Designing a nanobody against a Celerinatantimonas acetyltransferase

The target was a GNAT family acetyltransferase from Celerinatantimonas, possibly one domain of the full protein.

Target sequence: MSMDFIITKLTAKSADQLAILNKQLIEDEGNAKDLSHHYLCQRMKNWLKDERYFGFGIEIEEQMKAYLLACYEDDFVYLRQLVTDREYRCHGMASALIAHLEKFVGPSQQLRLDVLMSNKNAMYFYAKLGFQPFYMAMLKNTL

Starting nanobody, numbered sequentially along the chain: EVQLVESGGGVVQPGGSLRLSCVASRIFDRYYAMAWYRQTPGNQRDWLATIYGYGGTKYADSVKGRFTVSRDNAKNTVYLQMNSLRPEDTALYYCRDNDKDYWGQGTLVTVSS

Computed backbone of the complex, before any changes:
């Protein structure tokens, strides 16, 4: 389904809508912690007050349906979050946001992100966009 | 509507210096990403440098150490300081607003002895 996209810039005023989508991401990743909307909203506000954080969203009828949150690091741009509303997935919103980010940051910039090993769909999605694995985080629980 | 006006081009001897200016019609904010490009006849525009809203910069390998991008937020102006100029730096120089995908009209730099 092809939809008209309006790409907007994220600000601290976006935080309530971003927190709603952020909660969907947390639930989909299987996180056992139940983080409140208030907590997620405050974290988003704090990030978006920091000049190293920036991002873009897609609105349908003035409602945020997808967003990308990024952070400048010394040598790369870190893609902290990329979230699409459950009802709008597979409509090209995520790839449109990444393409917009690439145009915005310009040539010779490195984009980095982390993907859970259990999230095979995200791994496939990013691989199709040219992302390559370059390290692995490992854990061990002690007794 | 964003308007970008480049200036500061001219003729200079090899080894010389020039400072280009790009005046923007909008206020700089965190979504500021301004870049310099150059173009010779018959070729695509080559990226040279980018400056971001937080102050970070990136440079093409061909100009690292010789060119410096900077800004003056009070004047809504981005600068490109070009040192140790070489004949191959001869080109039409453009600034670009990456956020709005706008280009200036360009300013000509000629490096010749």

All structures and effects on binding described here were computed rather than measured.

The first step, p.Tyr52Arg, scored far below the starting design, which remained the parent. In CDR2, the binder's Tyr52 had packed against target Tyr72 and Val105 while hydrogen bonding to the Val105 backbone and to Gln109. With arginine, no reliable binding geometry emerged. Arginine can donate hydrogen bonds, but its flexible, charged chain was probably a poor substitute for a ring on this partly hydrophobic surface.

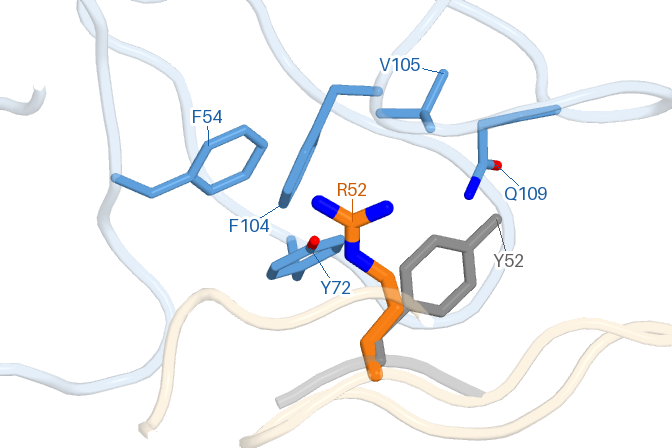
p.Tyr52Arg laid onto the parent's pose near target Tyr72, Val105 and Gln109, with the old side chain gray, the new one orange and target residues blue. The close-ups each come from a single predicted structure, whose polar contacts are dashed; the description keeps to bonds found in a majority of the models.

With p.Asn98Glu in CDR3, predicted affinity was far lower. Asn98 had rested against target Phe104 and hydrogen bonded to its backbone, whereas the variant could not be placed with confidence. Glutamate is longer, carries a charge and lacks the amide's hydrogen bond donor, any of which could have spoiled the fit.

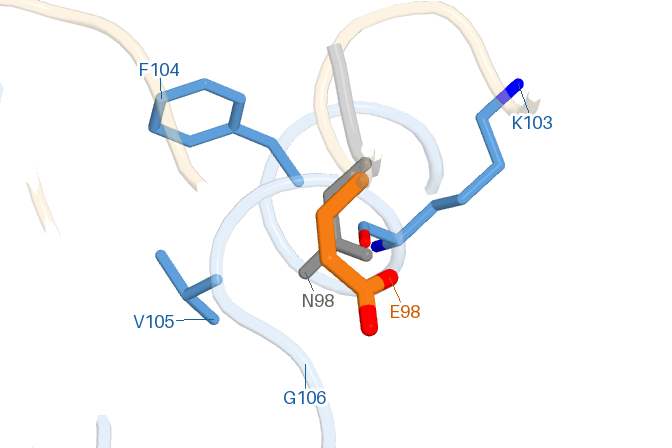
p.Asn98Glu laid onto the parent's pose beside target Lys103, Phe104 and Val105.

The CDR1 change p.Arg30Lys gave a better predicted binder and became the parent. Like arginine, lysine hydrogen bonded to the backbone of target Leu48 and Tyr53. Its compact charged tip may have suited that site better, but the unchanged contacts did not explain the gain.

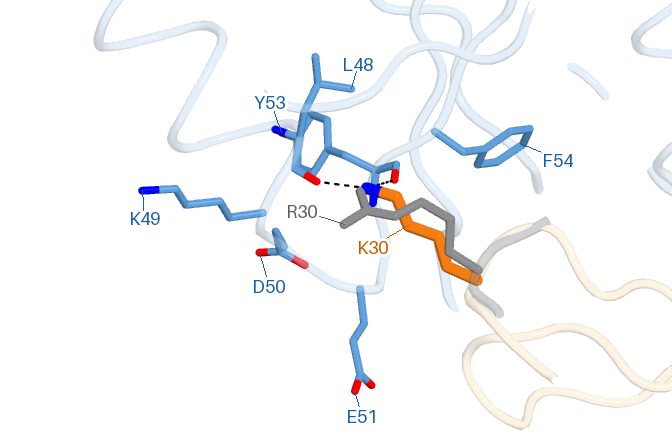
p.Arg30Lys among target Leu48, Asp50, Glu51 and Tyr53.

The pair p.Tyr31Arg+p.Tyr52Asn scored far below this parent. The binder's Tyr31, in CDR1, had lain against target Lys9 and the strand from Phe54 to Phe56, hydrogen bonding to the backbone of Leu10 and Gly55. Without this ring and that of Tyr52, no dependable complex was modelled, and the loss could not be apportioned between them.

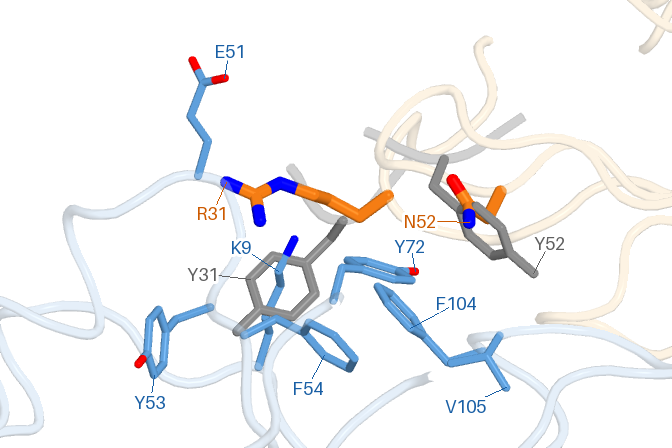
p.Tyr31Arg+p.Tyr52Asn with target Lys9, Phe54, Tyr72 and Val105.

Predicted affinity was also far lower after p.Asp101Asn in CDR3. Neither residue kept a steady contact with the target in this comparison, so the contacts left the result unexplained. Asp101 had formed a salt bridge with target Lys103 in the starting design, however, which suggested that its negative charge might matter.

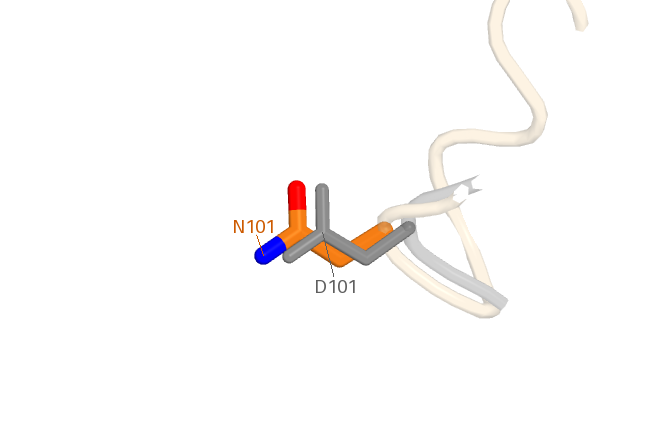
p.Asp101Asn, with no target residue close enough to be drawn.

The step p.Tyr32Phe+p.Thr50Ile scored above the parent, and both changes were carried forward. Position 32 in CDR1 had no lasting target contact with either ring. In CDR2, Thr50 had grazed target Val105, and isoleucine lightly reached Phe104 as well. Elsewhere, the binder's Lys30 gained a hydrogen bond to the backbone of target Asp50, and its Lys58 settled against target Gln109. A more hydrophobic side chain plausibly suited Phe104 and Val105, but neither change could be credited alone.

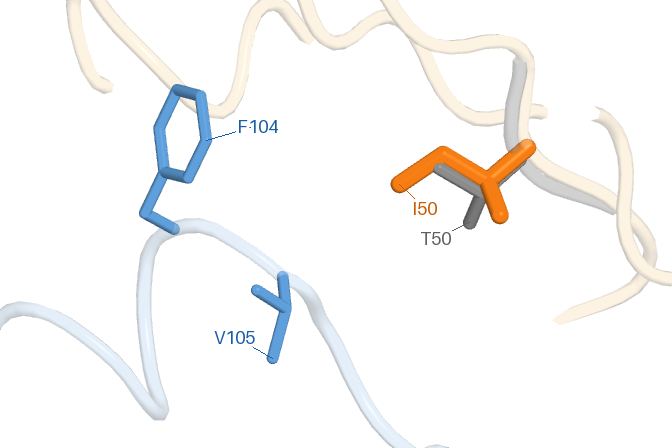
The p.Thr50Ile change beside target Phe104 and Val105.

The variant p.Tyr31Thr+p.Tyr54Asn was a much poorer predicted binder. The binder's Tyr54, in CDR2, had packed against target Glu51, Arg52 and Tyr72, while Tyr31 covered the patch around target Phe54. The variant had no convincing placement, probably because small polar side chains could not replace so much aromatic surface.

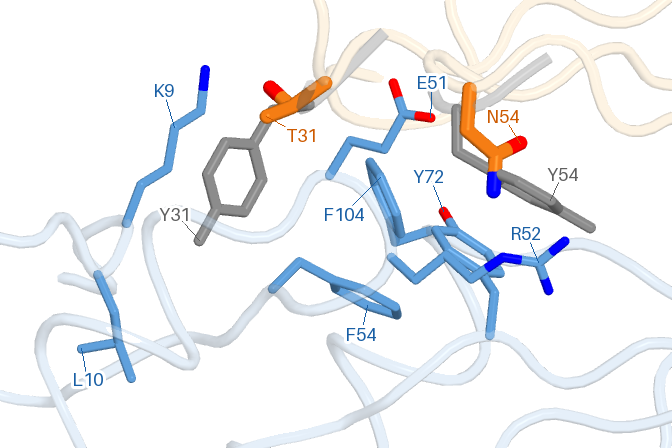
p.Tyr31Thr+p.Tyr54Asn laid onto the parent's pose near target Lys9, Glu51, Arg52, Phe54 and Tyr72.

Combining p.Tyr54Phe+p.Lys58Arg in CDR2 gave lower predicted affinity. Phenylalanine kept the contact with target Tyr72 but lost those with Glu51 and Arg52. Arginine still packed on target Gln109 and added hydrogen bonds to the backbone of Val105, Pro107 and Ser108. Either change could have been responsible, but the new hydrogen bonds were evidently not enough to make a better design.

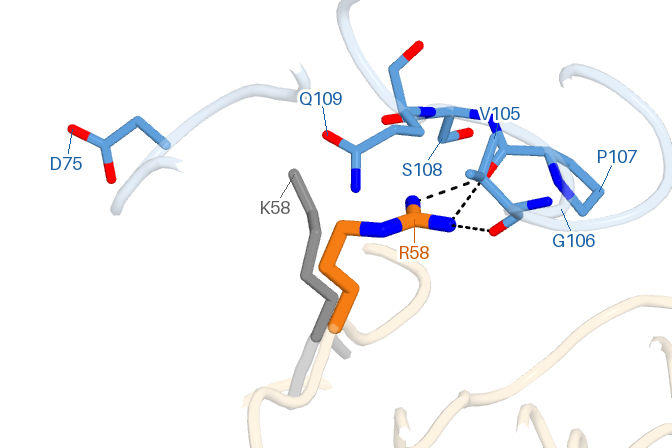
The p.Lys58Arg change beside target Val105, Pro107, Ser108 and Gln109.

The step p.Ala33Val+p.Ile50Thr scored about level with the parent, which was retained. Valine at CDR1 position 33 packed on target Phe104 as alanine had, and the restored threonine only brushed Val105. The binder's Tyr31 and Asp101 picked up packing against target Phe104 and Lys103, respectively, while Lys58 left Gln109. The two changes may have been individually neutral, or the larger valine may have offset the loss of isoleucine.

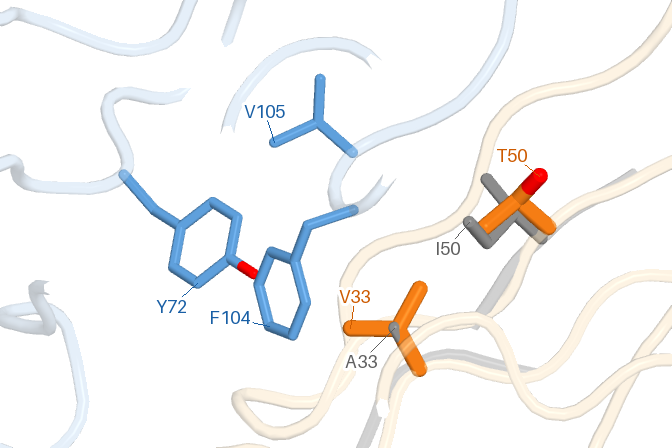
p.Ala33Val+p.Ile50Thr near target Tyr72, Phe104 and Val105.

With p.Tyr31Phe, the design scored below the parent. The ring still packed against target Lys9, Phe54 and Phe56, but the hydrogen bonds to the Leu10 and Gly55 backbone disappeared. Because only the hydroxyl had been removed, the result suggested that these bonds added something beyond the packing.

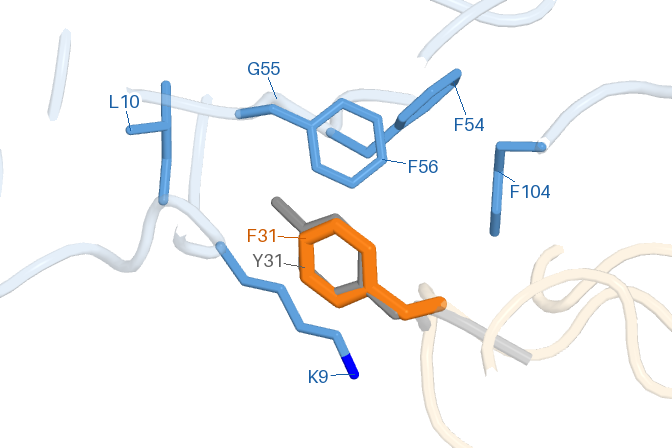
p.Tyr31Phe among target Lys9, Leu10, Phe54, Gly55 and Phe56.

The corresponding change in CDR2, p.Tyr52Phe, gave a poorer predicted binder. Phenylalanine packed against target Tyr72, Val105 and Gln109 but could not hydrogen bond to the Val105 backbone or to Gln109. The penalty was milder than with arginine, consistent with the ring doing much of the work and the hydroxyl completing the fit.

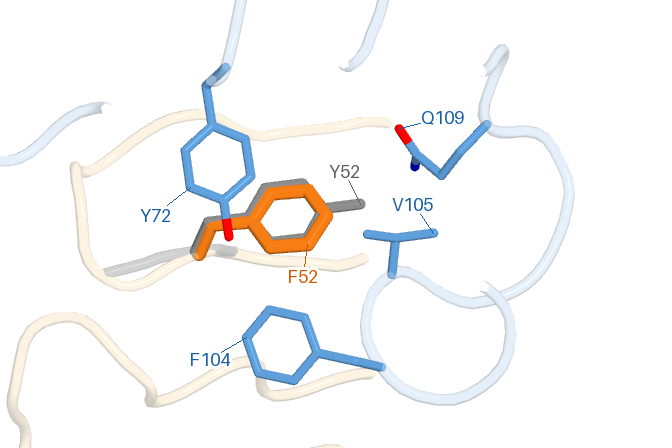
p.Tyr52Phe beside target Tyr72, Val105 and Gln109.

For p.Lys30Tyr+p.Lys100Tyr, predicted affinity was far lower. Lys30 had hydrogen bonded to the backbone of target Leu48, Asp50 and Tyr53 and packed on Glu51, while Lys100 in CDR3 had merely sat near the like charge of target Lys9. The variant found no well-defined position on the target. A bulky ring seemed ill suited to the backbone site at position 30, although the paired change prevented a firm attribution.

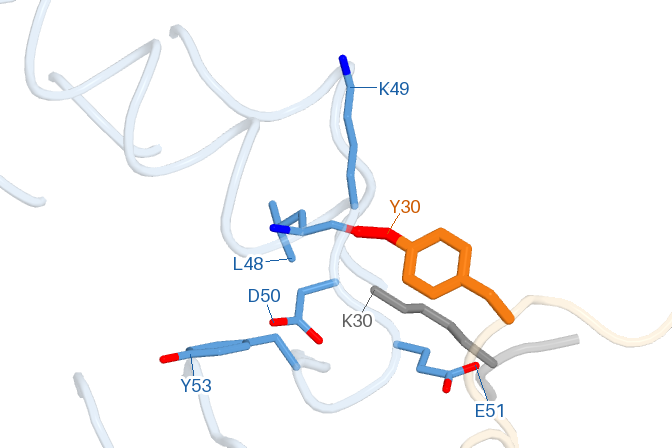
The p.Lys30Tyr change near target Leu48, Asp50, Glu51 and Tyr53.

The single change p.Lys30Leu scored far below the parent. Leucine packed against target Glu51 and Phe54 but made none of lysine's backbone hydrogen bonds, and the binder's Lys58 lost its contact with Gln109. Since both arginine and lysine had engaged this backbone, the site appeared to need a long, positively charged donor more than hydrophobic contact.

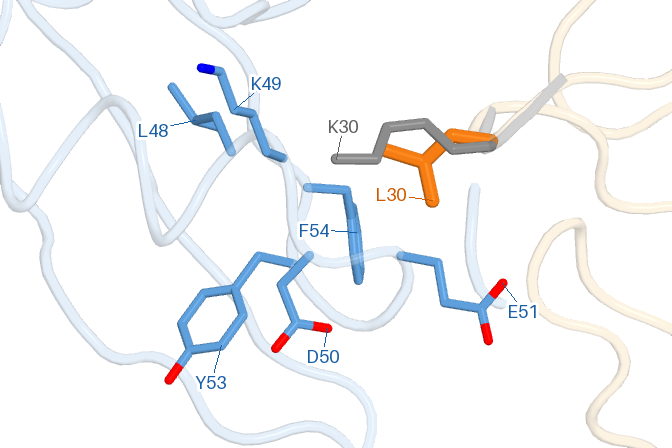
p.Lys30Leu among target Leu48, Asp50, Glu51, Tyr53 and Phe54.

Introducing p.Lys100Asn produced a much poorer predicted binder, with no trustworthy model of the complex. Lysine's only noted interaction had been its proximity to target Lys9, which should be repulsive, so the contacts offered no explanation. It may have supported the conformation of CDR3. The result also showed that position 100 could have contributed to the earlier loss with the two tyrosines.

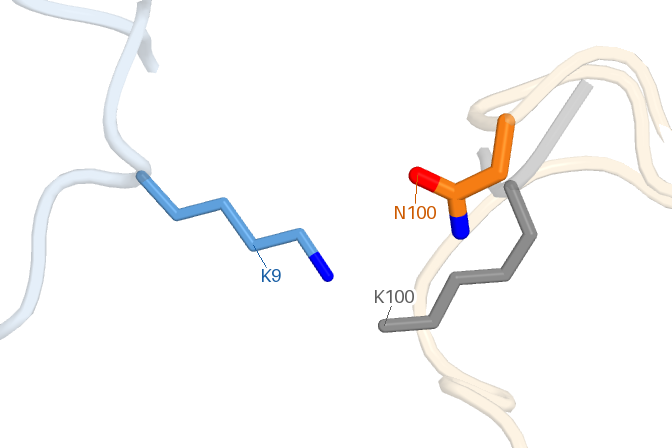
p.Lys100Asn laid onto the parent's pose near target Lys9.

After p.Tyr31Asn, predicted affinity was far lower. Asparagine kept contact with target Lys9 but lost Phe54, Phe56 and the backbone hydrogen bonds. Elsewhere, the binder's Asp29 gained a salt bridge with target Lys9, Asn98 hydrogen bonded to the backbone of target Lys103, and Lys100 was no longer close to Lys9. These adjustments did not compensate, and the larger loss than with phenylalanine pointed to the value of the ring.

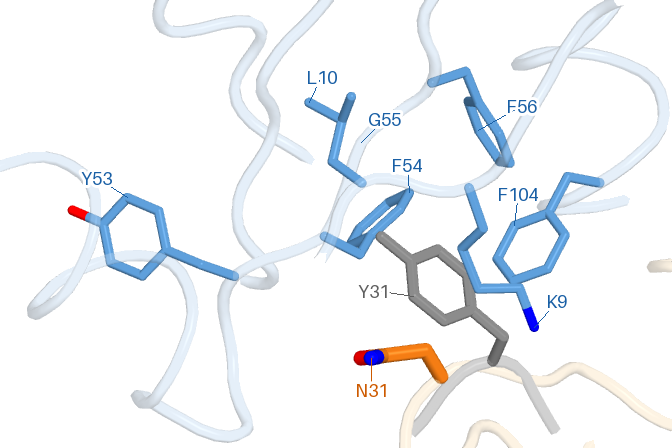
p.Tyr31Asn near target Lys9, Leu10, Phe54, Gly55 and Phe56.

The change p.Tyr52Ser scored far below the parent and left the binding geometry uncertain. Serine retained a hydroxyl, but was presumably too short to carry it to target Val105 and Gln109 or to cover Tyr72 as the ring had.

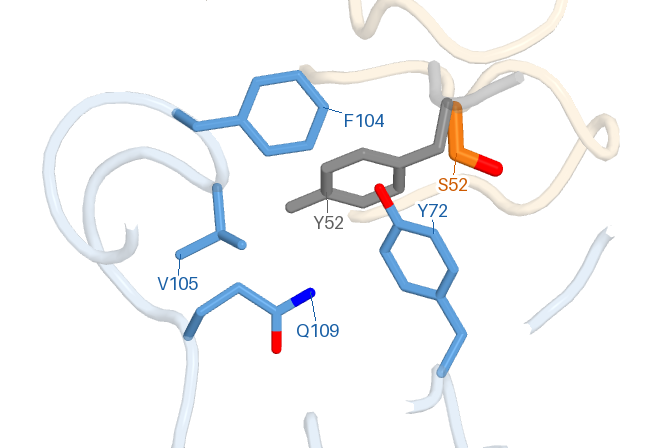
p.Tyr52Ser laid onto the parent's pose near target Tyr72, Val105 and Gln109.

The combination p.Tyr31Met+p.Asp99Leu was a far poorer predicted binder. Asp99 in CDR3 had formed a salt bridge with target Lys9 and packed on Phe104, and the variant could not be positioned reliably. Both replacements were hydrophobic and gave up polar interactions around Lys9 and Leu10, so either or both could have caused the loss.

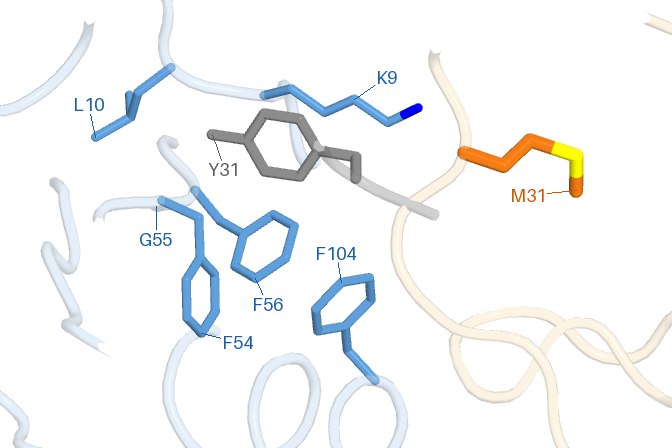
The p.Tyr31Met change laid onto the parent's pose near target Lys9, Leu10, Phe54 and Phe56.

With p.Tyr52Val, predicted affinity was far lower. Valine still touched target Tyr72 but lost the packing on Val105 and the hydrogen bonds. The binder's Tyr31 gained contact with target Phe104, while Lys58 lost Gln109. Set beside phenylalanine, this suggested that hydrophobicity was insufficient without the reach and flat face of a ring.

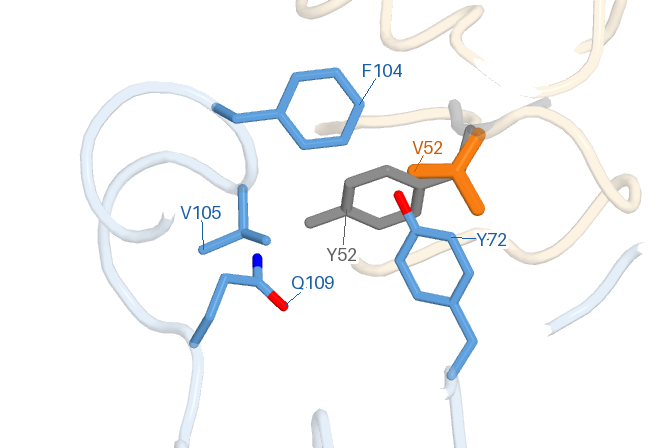
p.Tyr52Val near target Tyr72, Phe104, Val105 and Gln109.

The best design overall carried p.Arg30Lys+p.Tyr32Phe+p.Thr50Ile. It scored far above the starting nanobody, and its interface was predicted with moderate confidence.

Final sequence: EVQLVESGGGVVQPGGSLRLSCVASRIFDKYFAMAWYRQTPGNQRDWLAIIYGYGGTKYADSVKGRFTVSRDNAKNTVYLQMNSLRPEDTALYYCRDNDKDYWGQGTLVTVSS

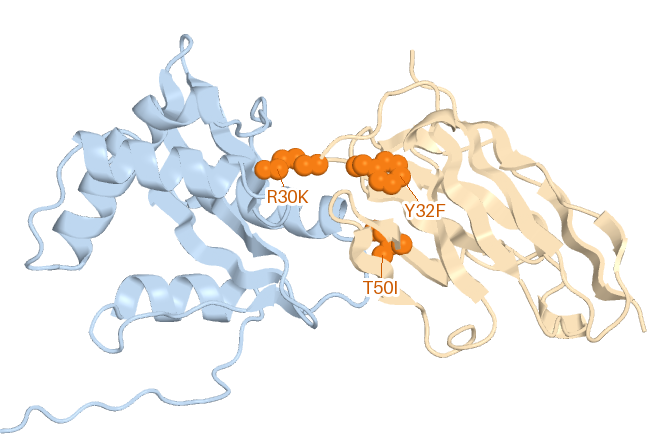
The final complex, with the target pale blue, the binder pale orange and side chains that differ from the start shown as orange spheres.

Against this target, the predictions favored tyrosine at binder positions 31 and 52, each packing its ring while hydrogen bonding to exposed backbone. Tyr31 served the patch of target Lys9, Leu10 and Phe54 to Phe56, and Tyr52 that of Tyr72, Val105 and Gln109. Phenylalanine was an inferior substitute at both, and non-aromatic residues fared much worse. Binder position 30 favored lysine, ahead of arginine and well ahead of leucine, for the target backbone between Leu48 and Tyr53.

The predictions also favored keeping the binder's Asn98 against target Phe104, its Asp101 opposite target Lys103, and its Lys100 despite the nearby like charge. Support for binder Tyr54, Lys58 and Asp99, and for Phe32 with Ile50, came only from paired changes. The modelled results argued against shrinking the interface tyrosines, trading backbone hydrogen bonds for hydrophobic bulk, or altering the charges of CDR3.